Scientist: Which surface of the target, the bacterial large ribosomal subunit protein bL17, does this nanobody cover?

The target sequence is MRHRVKMRKLKRPTPHRLALLRQLACDLILSGKIETTTAKAKELRRFVEKLITKAKEFDPNNTKSPQSINSARYIFSFLQNKKAVKKLLEEITPKFKDRPGGYIRIIKLYQRAGDSAQKSIITFVN

The starting nanobody is QVQLVESGGGVVQTGDSLMLSCTVSGHIPYIDLDGWFRQTPRKQREFVAAILASNGSTIYGNSVKGRFTVSRDNAKNMVYLRMNSLKPEDTAVYFCAVIARLSDDPTSDDPKTYWGQGTQVTVSS

In silico complex, binder last:
């Protein structure tokens, strides 16, 4: 039997949760890895993989095309951080041009003492 | 068959430095990270440091950040932990670990952890 709280969270993030995901996504993009709870890492993976899929529509050799403009606008609307958008479009996404999906790896670490929250490292697939 | 063998543990004084080594032998497919964990008798195992296979970057636990350095020698298949400014709180059994996945699917959630037998580090006051 499903827990009622999990069903609510699976539908749409609240404004506070969206702000958390935005900060984590920017941190991941700018540093290449972060440590967080496994639950947050799984949620973050879904959002960042969507951003990478959209970023593939950006053509760095034709940045003024409608596709490139639309891609960059979409990604900025989520990240709201110009440095993170630039890194995603120019450094991270080109590595995945021939990959249809699965851009994010989550590595489960040891569970913290005394609070059962499992920690993971989230990073990009190489 | 996989073996992880730690060395370099011992008894040192507060403020000293120590370097741990881990020799990794055998075949481990699909490695995610190489790293170090530690355990005291009455606490659960604590993450210390790791090197990501994906990009070679390093990650440190909060209690050791700025004092410890993890590194790897790929030619010798060895992982190192350089521990500076040691404190009595760093006293623990230190374990080398390799975290890997069981398949070539990089999105798999099916991990396997290989552990060494551990080496004791004791920091006196």
């Amino acid at each position: 039997m499903r827990h009622r709280v999990k069903m609510r969270k699976l539908k749409r993030p609240t404004p506070h949760r969206l702000a958390l995901l935005r900060q984590l996504a920017c941190d991941l993009i700018l540093s290449g890895k972060i440590e967080t709870t496994t639950a947050k890492a799984k949620e973050l993976r879904r959002f960042v993989e969507k951003l990478i899929t959209k970023a593939k529509e950006f053509d760095p050799n034709n940045t003024k095309s409608p596709q490139s403009i639309n891609s960059a606008r979409y990604i900025f609307s989520f990240l709201q951080n110009k440095k993170a958008v630039k890194k995603l479009l120019e450094e991270i996404t080109p590595k995945f041009k021939d990959r249809p999906g699965g851009y994010i790896r989550i590595i489960k670490l040891y569970q913290r003492a005394g609070d059962s929250a499992q920690k993971s490292i989230i990073t990009f697939v190489n | 068959q996989v073996q992880l063998v730690e060395s370099g543990g011992g008894v040192v004084q507060t403020g000293d430095s120590l370097m741990l080594s881990c020799t990794v032998s055998g075949h481990i497919p699909y490695i995610d990270l190489d790293g170090w964990f530690r355990q005291t008798p009455r606490k659960q195992r604590e993450f210390v440091a790791a090197i990501l296979a994906s990009n070679g970057s390093t990650i440190y636990g909060n209690s050791v950040k700025g004092r410890f350095t993890v590194s790897r020698d790929n030619a010798k298949n060895m992982v190192y932990l350089r521990m500076n400014s040691l404190k009595p709180e760093d006293t623990a059994v230190y374990f080398c670990a390799v975290i890997a996945r069981l398949s070539d699917d990089p999105t798999s959630d099916d991990p396997k952890t290989y552990w060494g037998q551990g080496t004791q580090v004791t920091v006196s006051s």

Colleague: It covers mainly a set of beta strands and their adjoining loops, where hydrophobic side chains lie among charged ones. Numbering runs sequentially along each chain, with no antibody scheme. The structures and the changes in binding all come from computer predictions rather than laboratory measurements.

Scientist: What does Ser54Asn do, in the binder's CDR2 loop?

Colleague: Predicted affinity rises. Serine only rests against target Asn126. Asparagine keeps that contact and hydrogen bonds to target Thr123 and the backbone of Phe124, while its own backbone bonds to Asn126. Its longer side chain ends in an amide that can both donate and accept hydrogen bonds, which probably suits these polar groups. Binder Ile59 also gains contact with target Glu35. This variant becomes the working design.

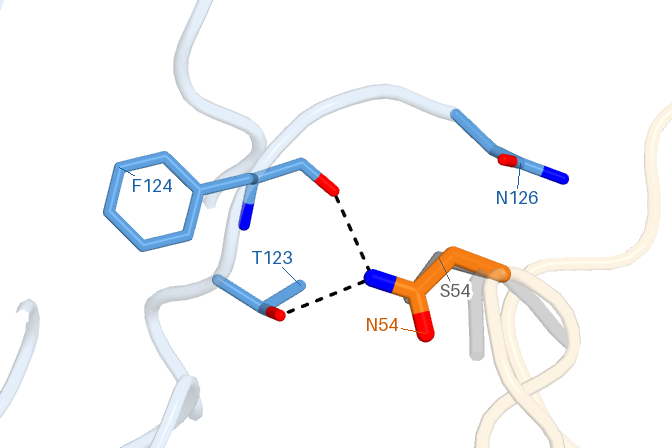
Ser54Asn, with the old side chain in gray, the new one in orange, and target Thr123, Phe124 and Asn126 in blue. Dashes in these pictures mark polar contacts in a single prediction; the text counts only contacts that most of the models share.

Scientist: And Leu52Met, in the same loop?

Colleague: That variant is predicted to bind more weakly. Leucine lies against target Lys33, Ile121 and Thr123, whereas methionine meets only Ile121. Both are hydrophobic, so the difference is probably shape, with leucine's branched end filling this spot more fully. Leu52 stays.

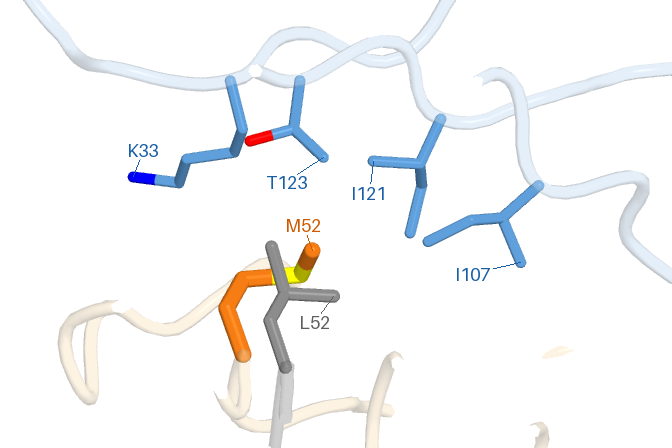
Leu52Met beside target Lys33, Ile107, Ile121 and Thr123.

Scientist: How does Leu33Thr fare in CDR1?

Colleague: Predicted affinity falls sharply, so leucine is retained. It sits against target Ile107, one hydrophobic side chain on another. Threonine is shorter and partly polar, and may cover that isoleucine poorly. The variant cannot be placed reliably on the target, however, so its new contacts are unknown.

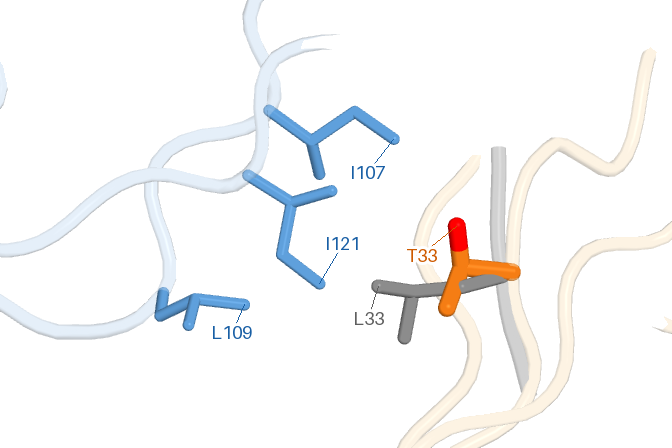
Leu33Thr laid onto the earlier design's pose, with target Ile107, Leu109 and Ile121.

Scientist: What about Ile59Met, back in CDR2?

Colleague: It is predicted to bind more tightly. Isoleucine contacts target Glu35 and Ile121, and methionine keeps both while adding Lys33 and Ile34. Its longer, flexible chain seems able to lie along more of this surface. Methionine thus gains contacts here, although it loses them at binder position 52. Met59 joins Asn54 in the working design.

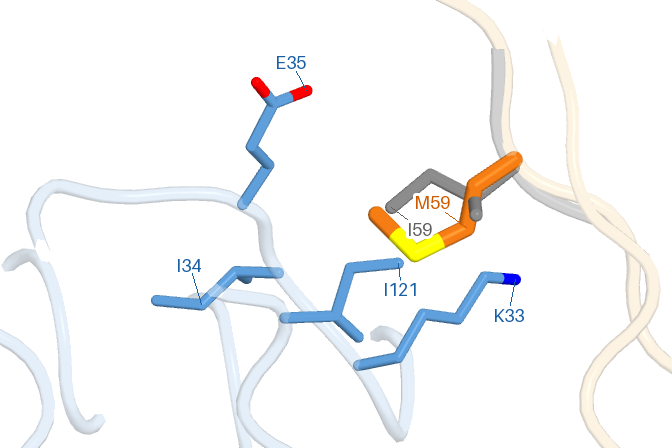
Ile59Met with target Lys33, Ile34, Glu35 and Ile121.

Scientist: What happens with Pro106Asp in CDR3?

Colleague: There is a large fall in predicted affinity. Proline rests on target Val125, and its backbone hydrogen bonds to target Arg105. Aspartate loses both interactions and only grazes Arg105, despite their opposite charges. Proline's ring restricts the backbone, so it may hold the loop in a shape that fits. The working design keeps it.

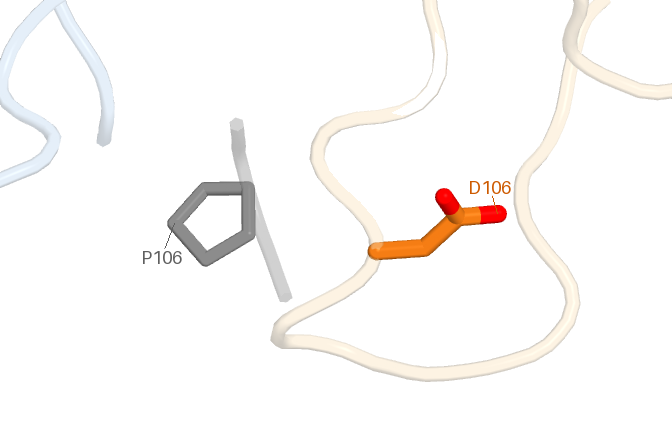
Pro106Asp, with the old binder laid onto the new pose and no target residue close enough to draw.

Scientist: And Asp32Leu in CDR1?

Colleague: Predicted affinity falls. Aspartate forms a salt bridge with target Arg105 and touches Ile107. Leucine touches both but cannot pair with the charge. Binder Pro106 also loses its contact with target Val125, and binder Ser108 its backbone hydrogen bond to Arg105, so part of the cost may arise in CDR3. Asp32 stays.

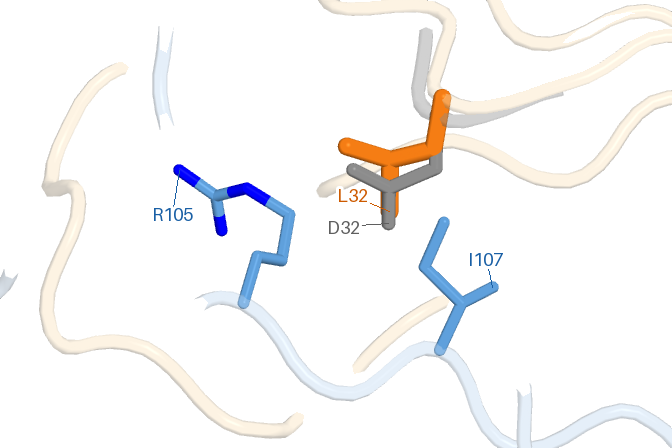
Asp32Leu next to target Arg105 and Ile107.

Scientist: Returning to CDR2, what does Asn54Leu do?

Colleague: The variant is predicted to bind more weakly and is set aside. Leucine preserves the contact and backbone hydrogen bond with target Asn126, but the bonds to Thr123 and Phe124 disappear. Since the two side chains are roughly alike in size, this suggests that asparagine's polar end is what counts.

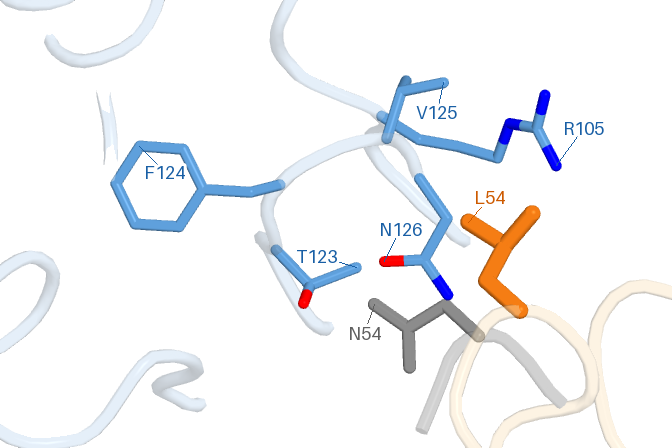
Asn54Leu among target Arg105, Thr123, Phe124, Val125 and Asn126.

Scientist: How about Ile99Pro, near the start of CDR3?

Colleague: It lowers predicted affinity. Isoleucine spans target Ile107 and Leu109, while proline reaches only Ile107, and binder Asn54 no longer nestles against target Asn126. Proline's compact ring probably covers less of this hydrophobic patch, and it may also distort the backbone. Ile99 remains.

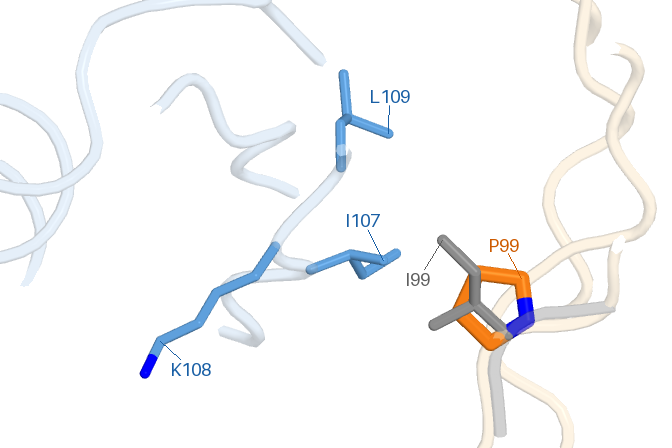
Ile99Pro facing target Ile107, Lys108 and Leu109.

Scientist: And Ile99Gly at the same position?

Colleague: This one is predicted to bind much more weakly than the working design, and it is dropped. Glycine has no side chain to replace isoleucine's contacts with target Ile107 and Leu109, and it loosens the backbone. No dependable arrangement of the complex emerges, but both replacements are consistent with a need for hydrophobic bulk here.

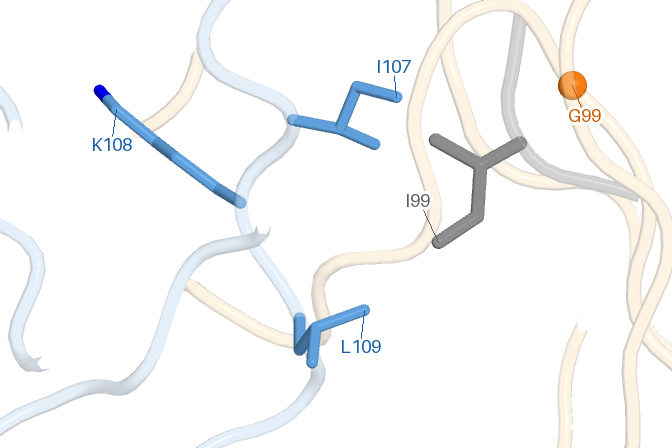
Ile99Gly laid onto the earlier design's pose, with target Ile107, Lys108 and Leu109.

Scientist: What comes of Asn54Arg in CDR2?

Colleague: Predicted affinity falls, so Asn54 is kept. Arginine still hydrogen bonds to target Thr123, bonds to the backbones of Phe124 and Asn126, and lies against those last two residues. The bond from the binder's own backbone to Asn126 is gone, but the contacts do not clearly explain the result. Holding a long, flexible side chain in place may carry a cost.

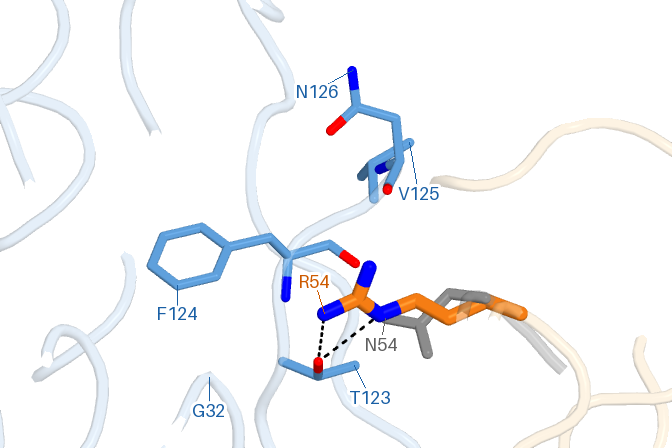
Asn54Arg with target Gly32, Thr123, Phe124, Val125 and Asn126.

Scientist: What does Pro111Gln do, farther along CDR3?

Colleague: The nanobody is now predicted to bind more tightly. This proline has no consistent contact with the target, whereas glutamine lies against target Lys108 and hydrogen bonds to its backbone. Binder Arg101 also no longer holds its positive charge close to that of target Arg105. Both the new bond and the reduced repulsion could contribute. Gln111 enters the working design alongside Asn54 and Met59.

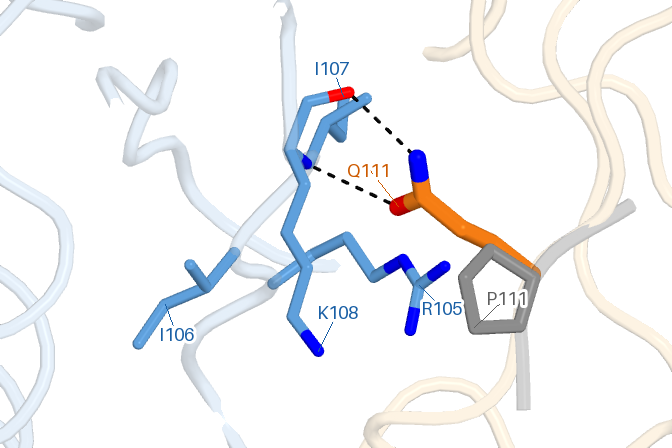
Pro111Gln beside target Arg105, Ile106, Ile107 and Lys108.

Scientist: And Thr58Asn in CDR2?

Colleague: Predicted affinity is about the same. Threonine and asparagine each only brush target Lys33, so the new amide seems to have little to engage. The mutation is not carried forward.

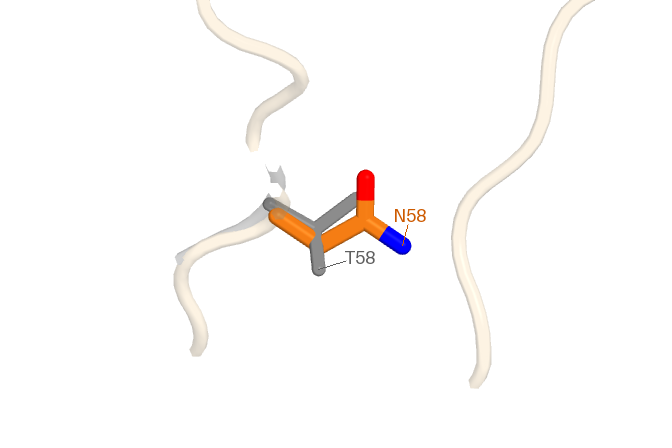
Thr58Asn, with no target residue near enough to be drawn.

Scientist: What does Asp32Leu do in the present working design?

Colleague: This time predicted affinity is essentially unchanged. Leucine again gives up the salt bridge while touching target Arg105 and Ile107. Binder Arg101 returns close to the like charge of Arg105, and binder Thr107 loses contact with target Gly102. However, the earlier losses at binder Pro106 and Ser108 do not recur. Gln111, the only sequence difference between the two settings, may steady CDR3 and make the salt bridge less important. With no gain, Asp32 stays.

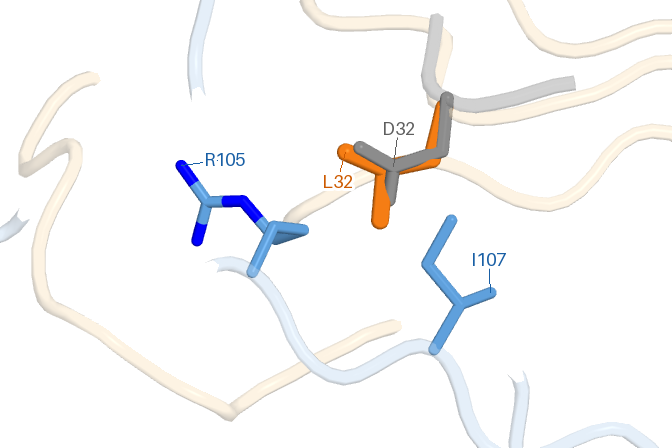
Asp32Leu shown with target Arg105 and Ile107.

Scientist: How does Asp109Ser fare in CDR3?

Colleague: It is predicted to bind about as tightly as the working design, which stays as it is. Aspartate forms a salt bridge with Arg45 on a target helix, while serine merely skims target Arg105 and Lys108. The contacts alone would suggest a loss. Perhaps the attraction only just repays the cost of drawing two charges away from water.

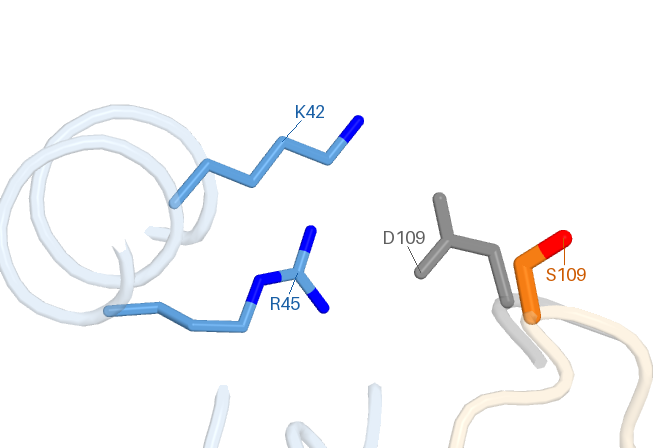
Asp109Ser near target Lys42 and Arg45.

Scientist: What about Leu52Ser in CDR2?

Colleague: Predicted affinity falls steeply. In the working design, leucine rests on target Lys33 and Ile121, but the small, polar serine makes no lasting contact. Binder Asn54 also loses its hydrogen bonds to target Thr123 and Phe124. Leu52 therefore appears to position its neighbor as well as cover the target, and it is retained.

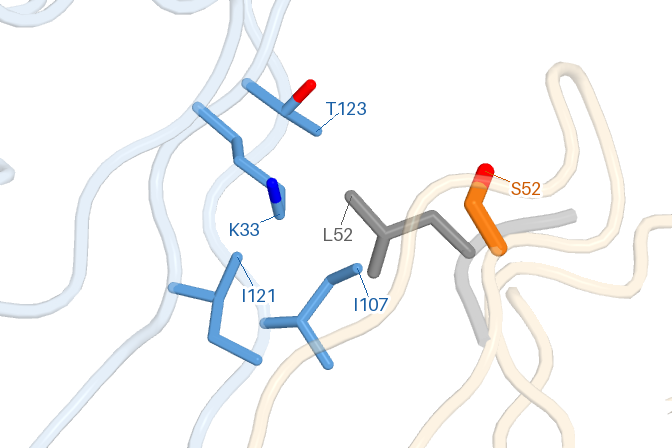
Leu52Ser with target Lys33, Ile107, Ile121 and Thr123.

Scientist: And Thr58Ile, in that same loop?

Colleague: There is no appreciable change in predicted affinity. Isoleucine, like threonine, has only glancing contact with target Lys33. Neither a polar nor a hydrophobic replacement matters much, which fits a position at the fringe of the interface. Thr58 stays.

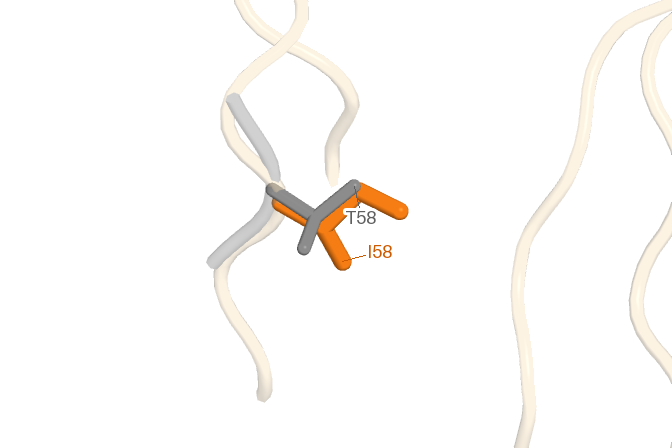
Thr58Ile, with no target residue close enough to show.

Scientist: What does Asp109Gly do in CDR3?

Colleague: Predicted affinity holds roughly level, and the mutation is not adopted. The salt bridge to target Arg45 gives way to faint contact with Arg105 and Lys108. Together with the serine variant, this suggests that the bridge adds little overall.

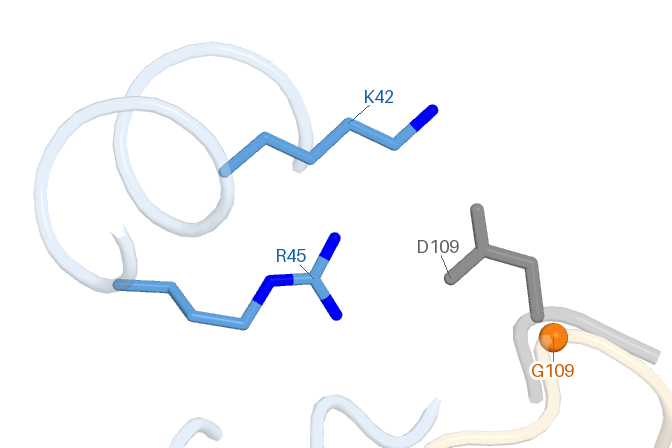
Asp109Gly alongside target Lys42 and Arg45.

Scientist: Which design comes out best overall?

Colleague: The one carrying Ser54Asn/Ile59Met/Pro111Gln. It is predicted to bind much more tightly than the starting nanobody, and its interface is modelled with confidence.

Its sequence is QVQLVESGGGVVQTGDSLMLSCTVSGHIPYIDLDGWFRQTPRKQREFVAAILANNGSTMYGNSVKGRFTVSRDNAKNMVYLRMNSLKPEDTAVYFCAVIARLSDDPTSDDQKTYWGQGTQVTVSS

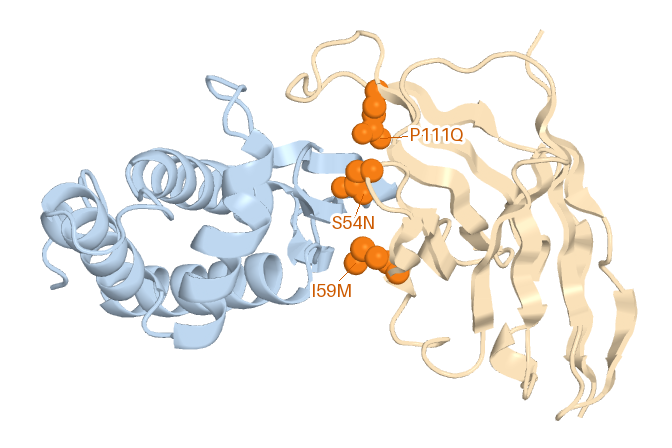
The whole final complex, with the target in pale blue, the binder in pale orange and the Ser54Asn/Ile59Met/Pro111Gln side chains as orange spheres.

Scientist: So what does this target want from a binder?

Colleague: The predictions favor well-fitted hydrophobic side chains over its strands. Binder Leu33 and Ile99 cover target Ile107, while a branched leucine at binder position 52 and a longer methionine at 59 cover the area around target Lys33 and Ile121. Beside these, they favor amides that reach the target's backbone, with binder Asn54 bonding to target Phe124 and binder Gln111 to target Lys108. They also favor keeping binder Pro106 against target Val125.

Salt bridges seem less decisive, since binder Asp109 can be replaced with little predicted effect, as can Asp32 by leucine once Gln111 is present. Binder position 58 is tolerant too. The changes to avoid most are small or polar residues at binder positions 33, 52 and 99, and aspartate in place of Pro106. The predictions also disfavor methionine at 52, proline at 99, and trading the compact amide at 54 for either leucine or arginine.